User: The target is an HMA domain-containing protein from a Verrucomicrobiota bacterium, possibly just one domain of it: MDDEAKNLSGAEEYVSLSIEITKPIDPKTEKNIREAVEKADGILDDSLHLTEKTITICYDPVRLGKDEVVNLLKQAGAEFDSVQADRAPLL

The starting binder is a nanobody, numbered sequentially along its chain: QVQLVESGGGLVQAGGSLRLSCAASGSNLTIFVAGWYRQAPGKQREVVATSFSPRNTHYADSVKGRFTISRDNDKNTVDLQMNNLKPEDTADYYCRAEIIVGGSPLEPYWGQGTQVTVSS

Where do they meet?

Model: The site covers target strand residues, including Tyr14, Ser16, Ser18 and Thr56 to Cys58, the loop around Asp46, and the tail around Leu90. The structures and binding effects described here are computed, so however plausible, they remain unmeasured. Each design is compared with the baseline, the best one so far.

User: What does E98R in CDR3 do?

Model: Predicted affinity falls sharply. The binder's Glu98 hydrogen-bonds to the target's Tyr14 and Ser16, and with arginine no reliable complex emerges. A longer, positive side chain probably cannot replace the carboxylate that accepts those bonds.

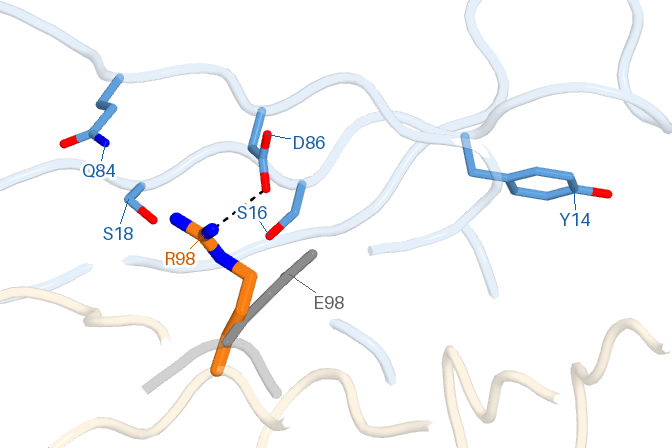
E98R near Tyr14, Ser16 and Asp86, with the old side chain gray, the new one orange and target residues blue. Only one of the repeated predictions is pictured each time, with dashes for its possible hydrogen bonds; some don't hold up in repeat predictions, and the text doesn't count them.

User: How about V33N, S53R, H58Q and S104N, across all three CDRs?

Model: They are predicted to be very damaging. In the baseline, Val33 touches the target's Tyr14, Ser53 meets Asp46, His58 holds Leu90 and bonds to its backbone, and Ser104 grazes Glu20 and Thr54. The variant's placement is too uncertain to single out a cause.

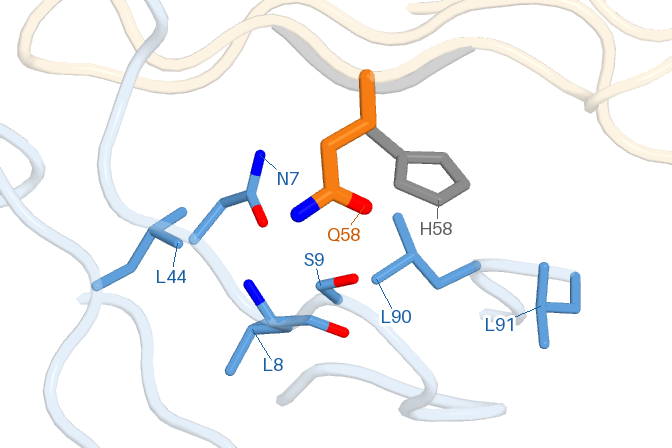
H58Q, laid onto the earlier design's pose, near target Leu8, Leu90 and Leu91.

User: And P54E in CDR2 with S104G in CDR3?

Model: Predicted affinity rises, making this the baseline. Binder position 54 has no stable contact before or after, and Gly104 only brushes the target's Thr54. The contacts do not explain the gain, though both substitutions allow more backbone freedom, which might help the loops settle.

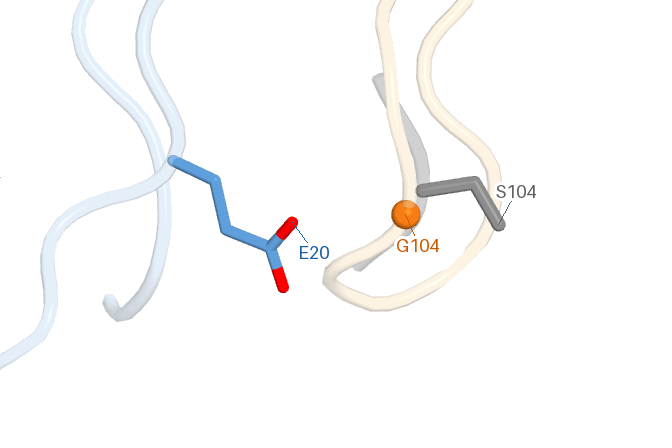
S104G near target Glu20.

User: What comes of V33F, R55K, R96Y and I100V?

Model: Predicted affinity drops steeply, and the binder finds no dependable position. The baseline's Val33 and Arg96 both engage the target's Tyr14, Arg55 forms a salt bridge with Asp46, and Ile100 rests on Thr54. Two new aromatic rings may crowd the space around Tyr14, but neither is tested alone.

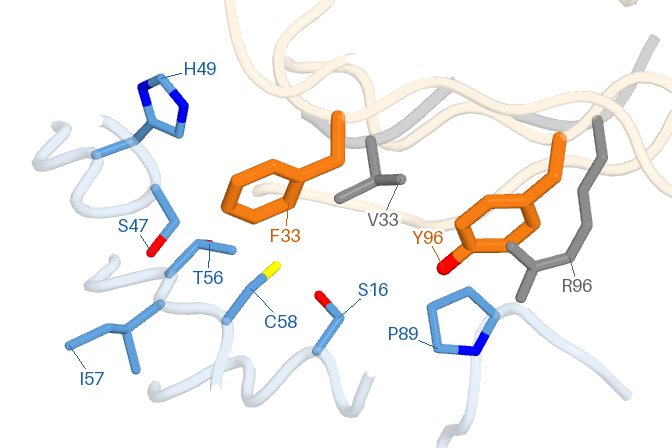
V33F and R96Y, with target Ser16, His49, Cys58 and Pro89.

User: What about S53I in CDR2 and G103R in CDR3?

Model: The pair is predicted to be severely damaging. Ser53 sits against the target's Asp46, while Gly103 skims Glu20, Lys53 and Thr54. The new arrangement is unresolved, but isoleucine may be a poor neighbour for a carboxylate, and arginine may restrict the glycine-rich loop.

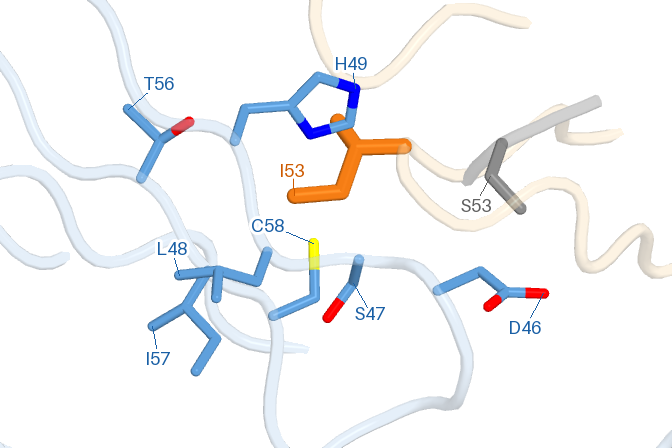
S53I, laid onto the earlier design's pose, near target Asp46, Ser47 and His49.

User: How do H58F, G103L, L106M and E107S fare?

Model: Predicted affinity falls. Binder residue 58 leaves the target's Leu90 for Ser9, and Leu103 now touches Glu52. Met106 keeps leucine's contacts with Ser18 and Thr56 but lacks its backbone bond to Gln84, while position 107 stays unengaged. Losing the Leu90 contact or the Gln84 bond could account for the decline.

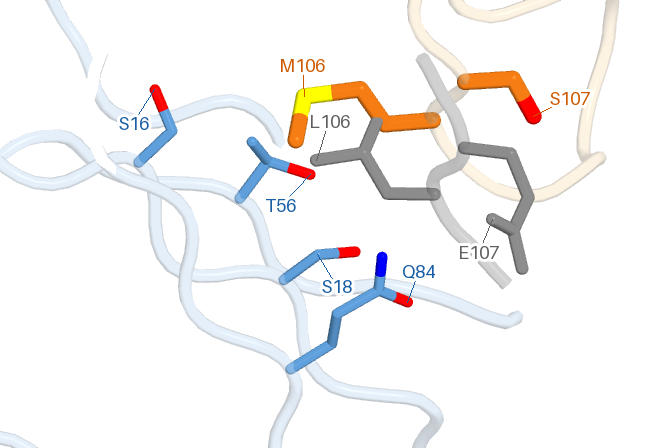
L106M and E107S, with target Ser18, Thr56 and Gln84.

User: And H58Y alone, in CDR2?

Model: It is predicted to be damaging. Tyrosine lies against the target's Glu12 instead of Leu90. The binder's Val47 also loses Leu90, and Leu106 its bond to Gln84. New contacts from Tyr37 to the target's Pro89 and from Ser53 to Asp46 apparently do not compensate in this setting.

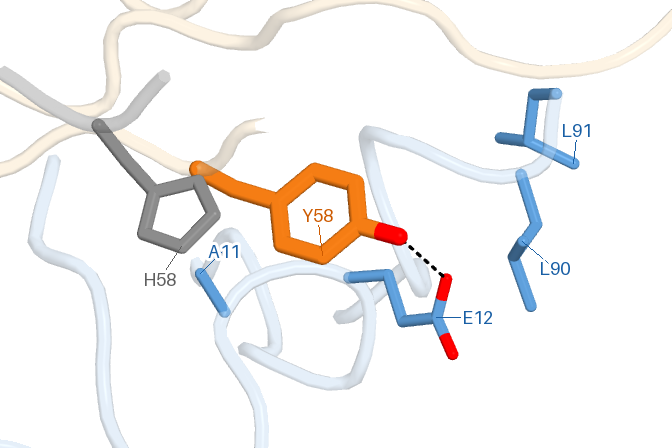
H58Y, with target Glu12, Leu90 and Leu91.

User: What happens with I100P in CDR3?

Model: Predicted affinity goes down. Isoleucine leans on the target's Thr54, whereas proline finds no lasting partner, although the binder's Leu106 gains a backbone bond to Ser18. Proline probably lacks the reach, and may constrain the loop too.

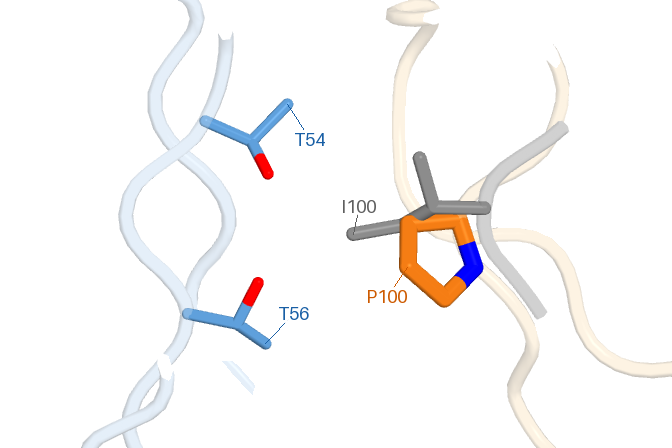
I100P near target Thr54 and Thr56.

User: Suppose the substitutions are F32N, V33M, S53T and L106I?

Model: Predicted affinity falls a long way, with no trustworthy bound structure. The baseline's Phe32 covers the target's Ser47, His49 and Thr56 to Cys58, a broad patch that asparagine is unlikely to fill. The binder's contacts with Tyr14, Asp46 and Ser18 are altered at the same time, so the cause is uncertain.

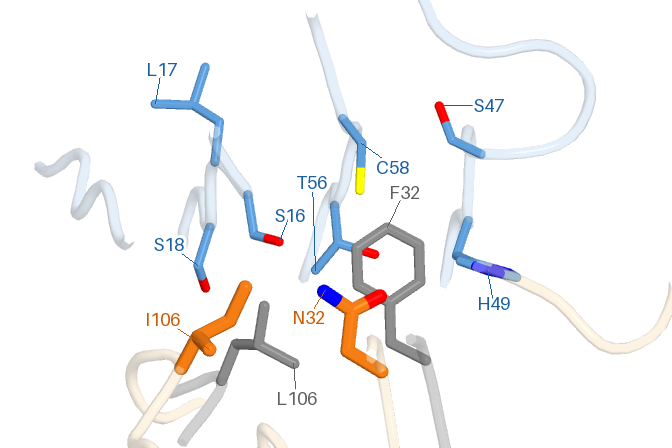
F32N and L106I, with target Ser18, His49, Thr56 and Cys58.

User: What of R55L, R96W, G104S and P105A?

Model: This set is predicted to be highly damaging, and its binding mode is unclear. It removes the arginines that pair with the target's Asp46 and hydrogen-bond to Tyr14. Those losses seem likelier causes than the changes at Gly104 and Pro105, which only graze the target.

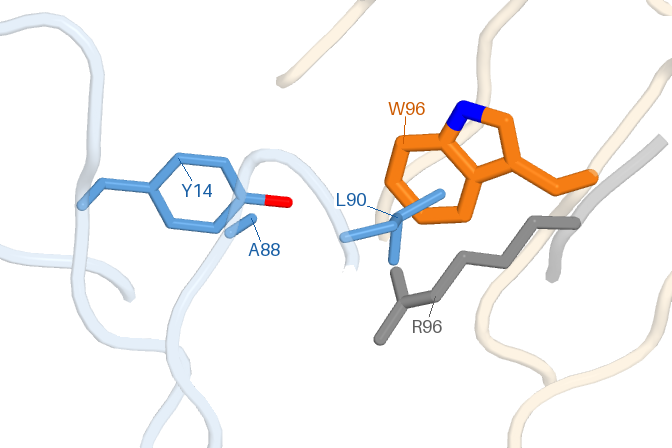
R96W, with target Tyr14, Ala88 and Leu90.

User: And F32Y in CDR1, with F52I, N56T and H58Y in CDR2?

Model: The combination is predicted to be advantageous and becomes the baseline. Tyr32 keeps the ring's contacts and adds hydrogen bonds to the target backbone at Ser47, Ile57 and Cys58, as a hydroxyl group allows. Ile52 gives up Leu8, Tyr14 and Cys58, keeps Leu44 and Leu90, and adds Ser47. Thr56 preserves the bond to Asp45's backbone and also rests against that residue.

Tyr58 now lies on the target's Leu90 and Leu91, while the binder's Thr50 bonds to Leu90's backbone and Val47 reaches Pro89. H58Y alone lowers predicted affinity, so its neighbours may matter, but no single substitution can take the credit.

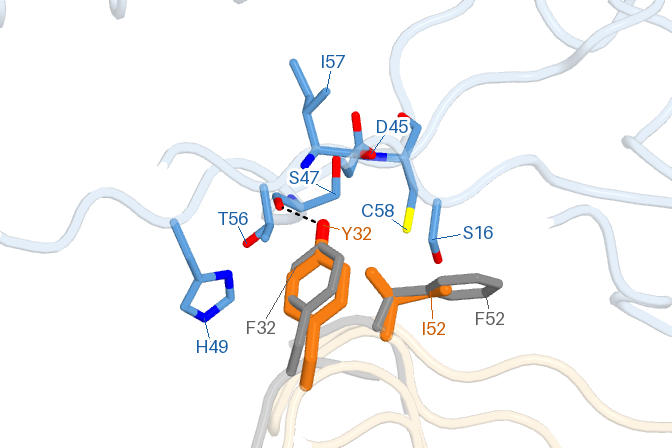
F32Y and F52I, with target Ser47, His49, Ile57 and Cys58.

User: What do T50L in CDR2 and L106N in CDR3 do?

Model: Predicted affinity falls heavily. Leu50 touches the target's Tyr14 and Leu90 but has no hydroxyl for threonine's bond to the Leu90 backbone. Asn106 bonds to Ser16 and Ser18, replacing leucine's backbone bond to Gln84. The binder shifts, gaining bonds to Pro89 and Thr51, but Val47 and Ile52 lose contacts with the target's tail. That looser hold may outweigh the additions.

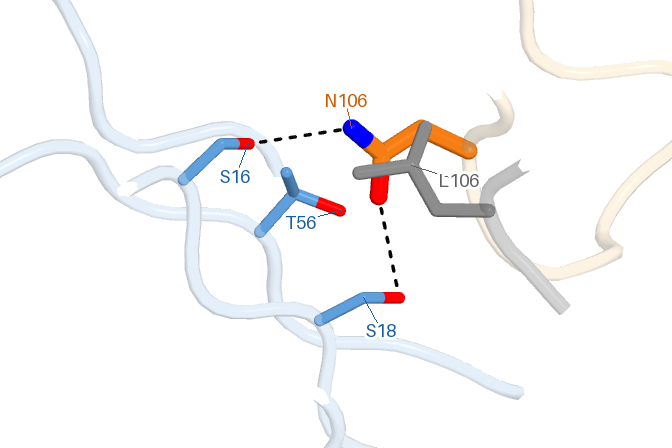
L106N, with target Ser16, Ser18 and Thr56.

User: How about Y32H, T57L, Y58V and G103D?

Model: A large fall in affinity is predicted. His32 retains only the target's Ser47 from tyrosine's whole patch. Asp103 touches Lys53 but also approaches Glu52, which should repel it. Val58 still meets both tail leucines and binder position 57 stays unengaged, so suspicion rests on positions 32 and 103.

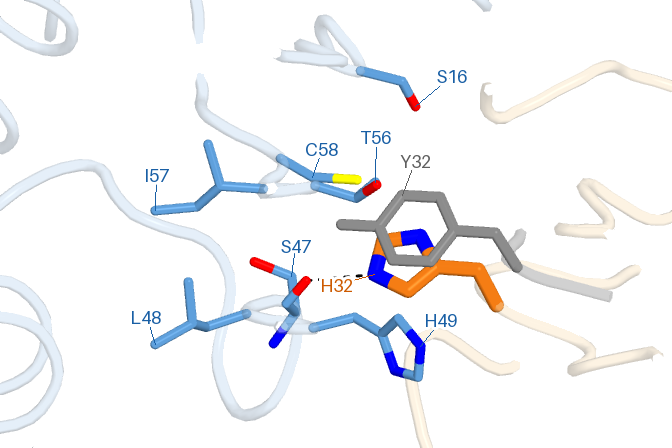
Y32H, with target Ser47, His49, Ile57 and Cys58.

User: And Y32F, V33G, S53G and G103A?

Model: Together they are predicted to be very damaging, leaving no convincing complex. They remove Tyr32's hydroxyl, Val33's contact with the target's Tyr14, and the Ser53 hydroxyl that bonds to Asp46. These losses probably matter more than Gly103's faint touch on Lys53.

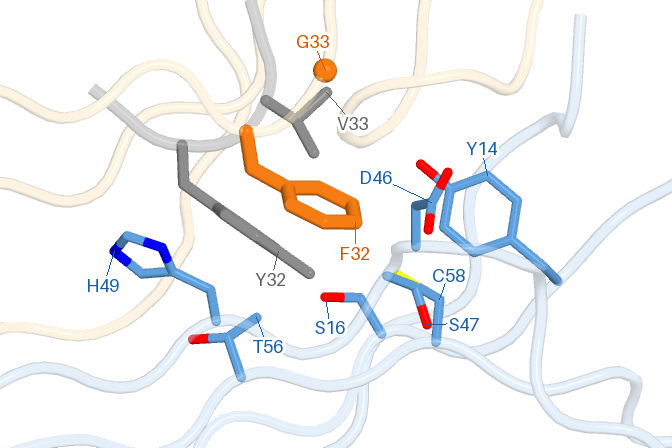
Y32F and V33G, with target Tyr14, Ser47 and Cys58.

User: What if Y32F comes with R96F?

Model: Predicted affinity plunges. Phe32 covers most of the same patch but makes none of tyrosine's backbone bonds. Phe96 hardly reaches the target's Tyr14, to which arginine hydrogen-bonds. Nonpolar rings seem poor replacements for these polar anchors.

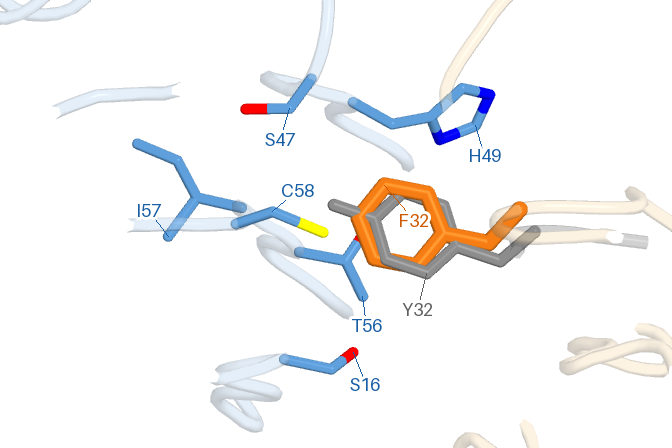
Y32F, with target Ser47, Thr56, Ile57 and Cys58.

User: And Y32F with Y58V?

Model: Predicted affinity falls. Phe32 keeps the ring's contacts without the hydrogen bonds. Val58 holds the target's Leu90 and Leu91 and adds Leu8, but the binder's Thr50 loses its bond to Leu90. With packing largely intact, the missing bonds are the likely cost.

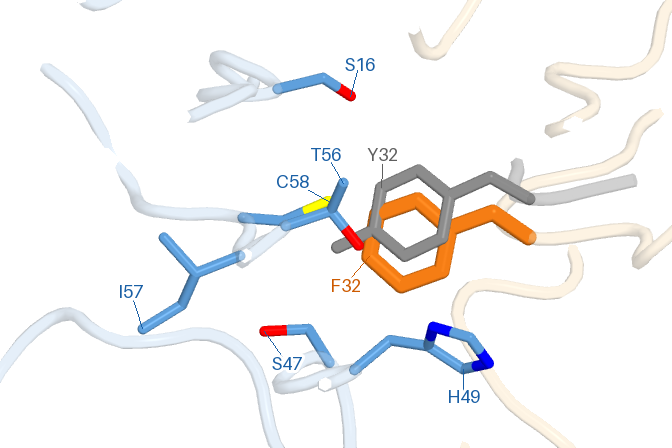
Y32F, with target Ser47, His49, Ile57 and Cys58.

User: What does L106A in CDR3 do?

Model: It is predicted to be strongly advantageous and becomes the baseline. Leucine rests on the target's Ser18 and bonds through its backbone to Gln84, whereas alanine's backbone bonds to Ser18 itself. The binder's Gly102 and Gly103 gain backbone bonds to Lys53 and Thr51, and Ile100 reaches His49, though Tyr32 loses some contact with Ile57. The smaller side chain probably lets CDR3 lie closer. Asn106 shows some of the same new contacts, but its effect cannot be separated from T50L.

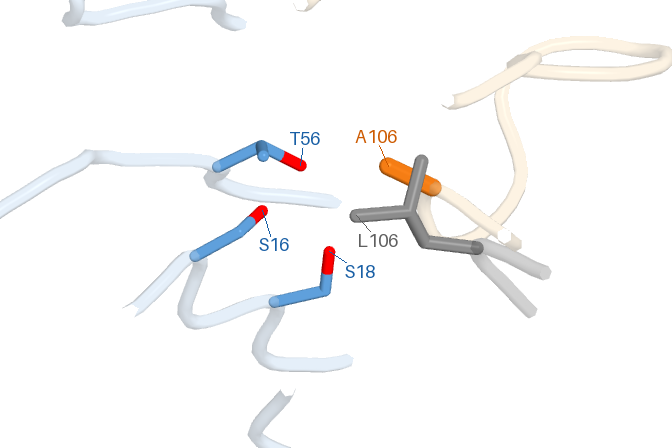
L106A, with target Ser16, Ser18 and Thr56.

User: How do Y32I, V33F, Y59F and G103A fare?

Model: Predicted affinity drops greatly. Ile32 keeps only the target's His49 and Thr56, and Phe33 leaves Tyr14 for much of Tyr32's former patch. Ala103 touches Lys53 but lacks glycine's bonds to Thr51 and Thr54, while position 59 still just brushes Leu91. Bonds to Tyr14 and Asp46 also disappear, suggesting that filling the space cannot replace the polar network.

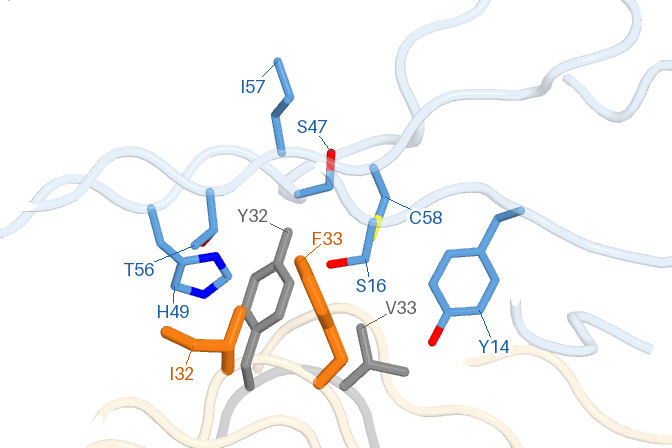
Y32I and V33F, with target Tyr14, Ser47, His49 and Cys58.

User: And E98T in CDR3?

Model: The substitution is predicted to be damaging. Threonine avoids glutamate's like-charge encounter with the target's Asp86, but seems too short to bond to Tyr14 and Ser16. The binder's Arg96 also loses its bond to Tyr14, and Glu107 its bond to Gln84. Glu98 appears to support a network worth more than the repulsion costs.

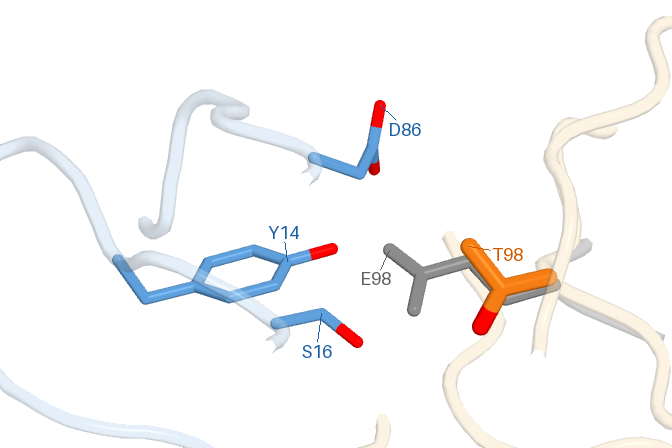
E98T, with target Tyr14, Ser16 and Asp86.

User: Which design comes out best, and what does this target want?

Model: The best carries F32Y, F52I, P54E, N56T, H58Y, S104G and L106A. Its modelled interface is confident, and its predicted affinity is far above the starting design's.

Its sequence is: QVQLVESGGGLVQAGGSLRLSCAASGSNLTIYVAGWYRQAPGKQREVVATSISERTTYYADSVKGRFTISRDNDKNTVDLQMNNLKPEDTADYYCRAEIIVGGGPAEPYWGQGTQVTVSS

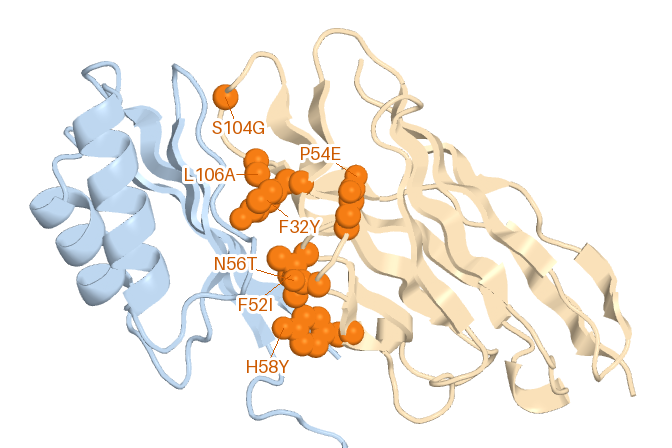
The final complex, with the target pale blue, the binder pale orange and side chains that differ from the start as orange spheres.

The predictions favor tyrosine at binder position 32, to cover the patch around the target's His49 and Cys58 and bond to its backbone. Around the target's Tyr14, they favor compact Val33 with the hydrogen-bonding Arg96 and Glu98. The acidic Asp45 and Asp46 suit polar Ser53 and Thr56 and positive Arg55, while the tail from Pro89 to Leu91 suits Tyr37, Val47, Tyr58 and Thr50's hydroxyl. In CDR3, they favor Ile100, glycines at 102 to 104 and a small Ala106, leaving the backbone free to bond to the target.

The clearest things to avoid are replacing Glu98 with arginine or threonine, proline at 100, and leucine in place of Ala106. Designs that lose Tyr32's hydroxyl, replace Val33 or Arg96, or add a side chain at 103 also have lower predicted affinity, though that evidence comes from combined substitutions.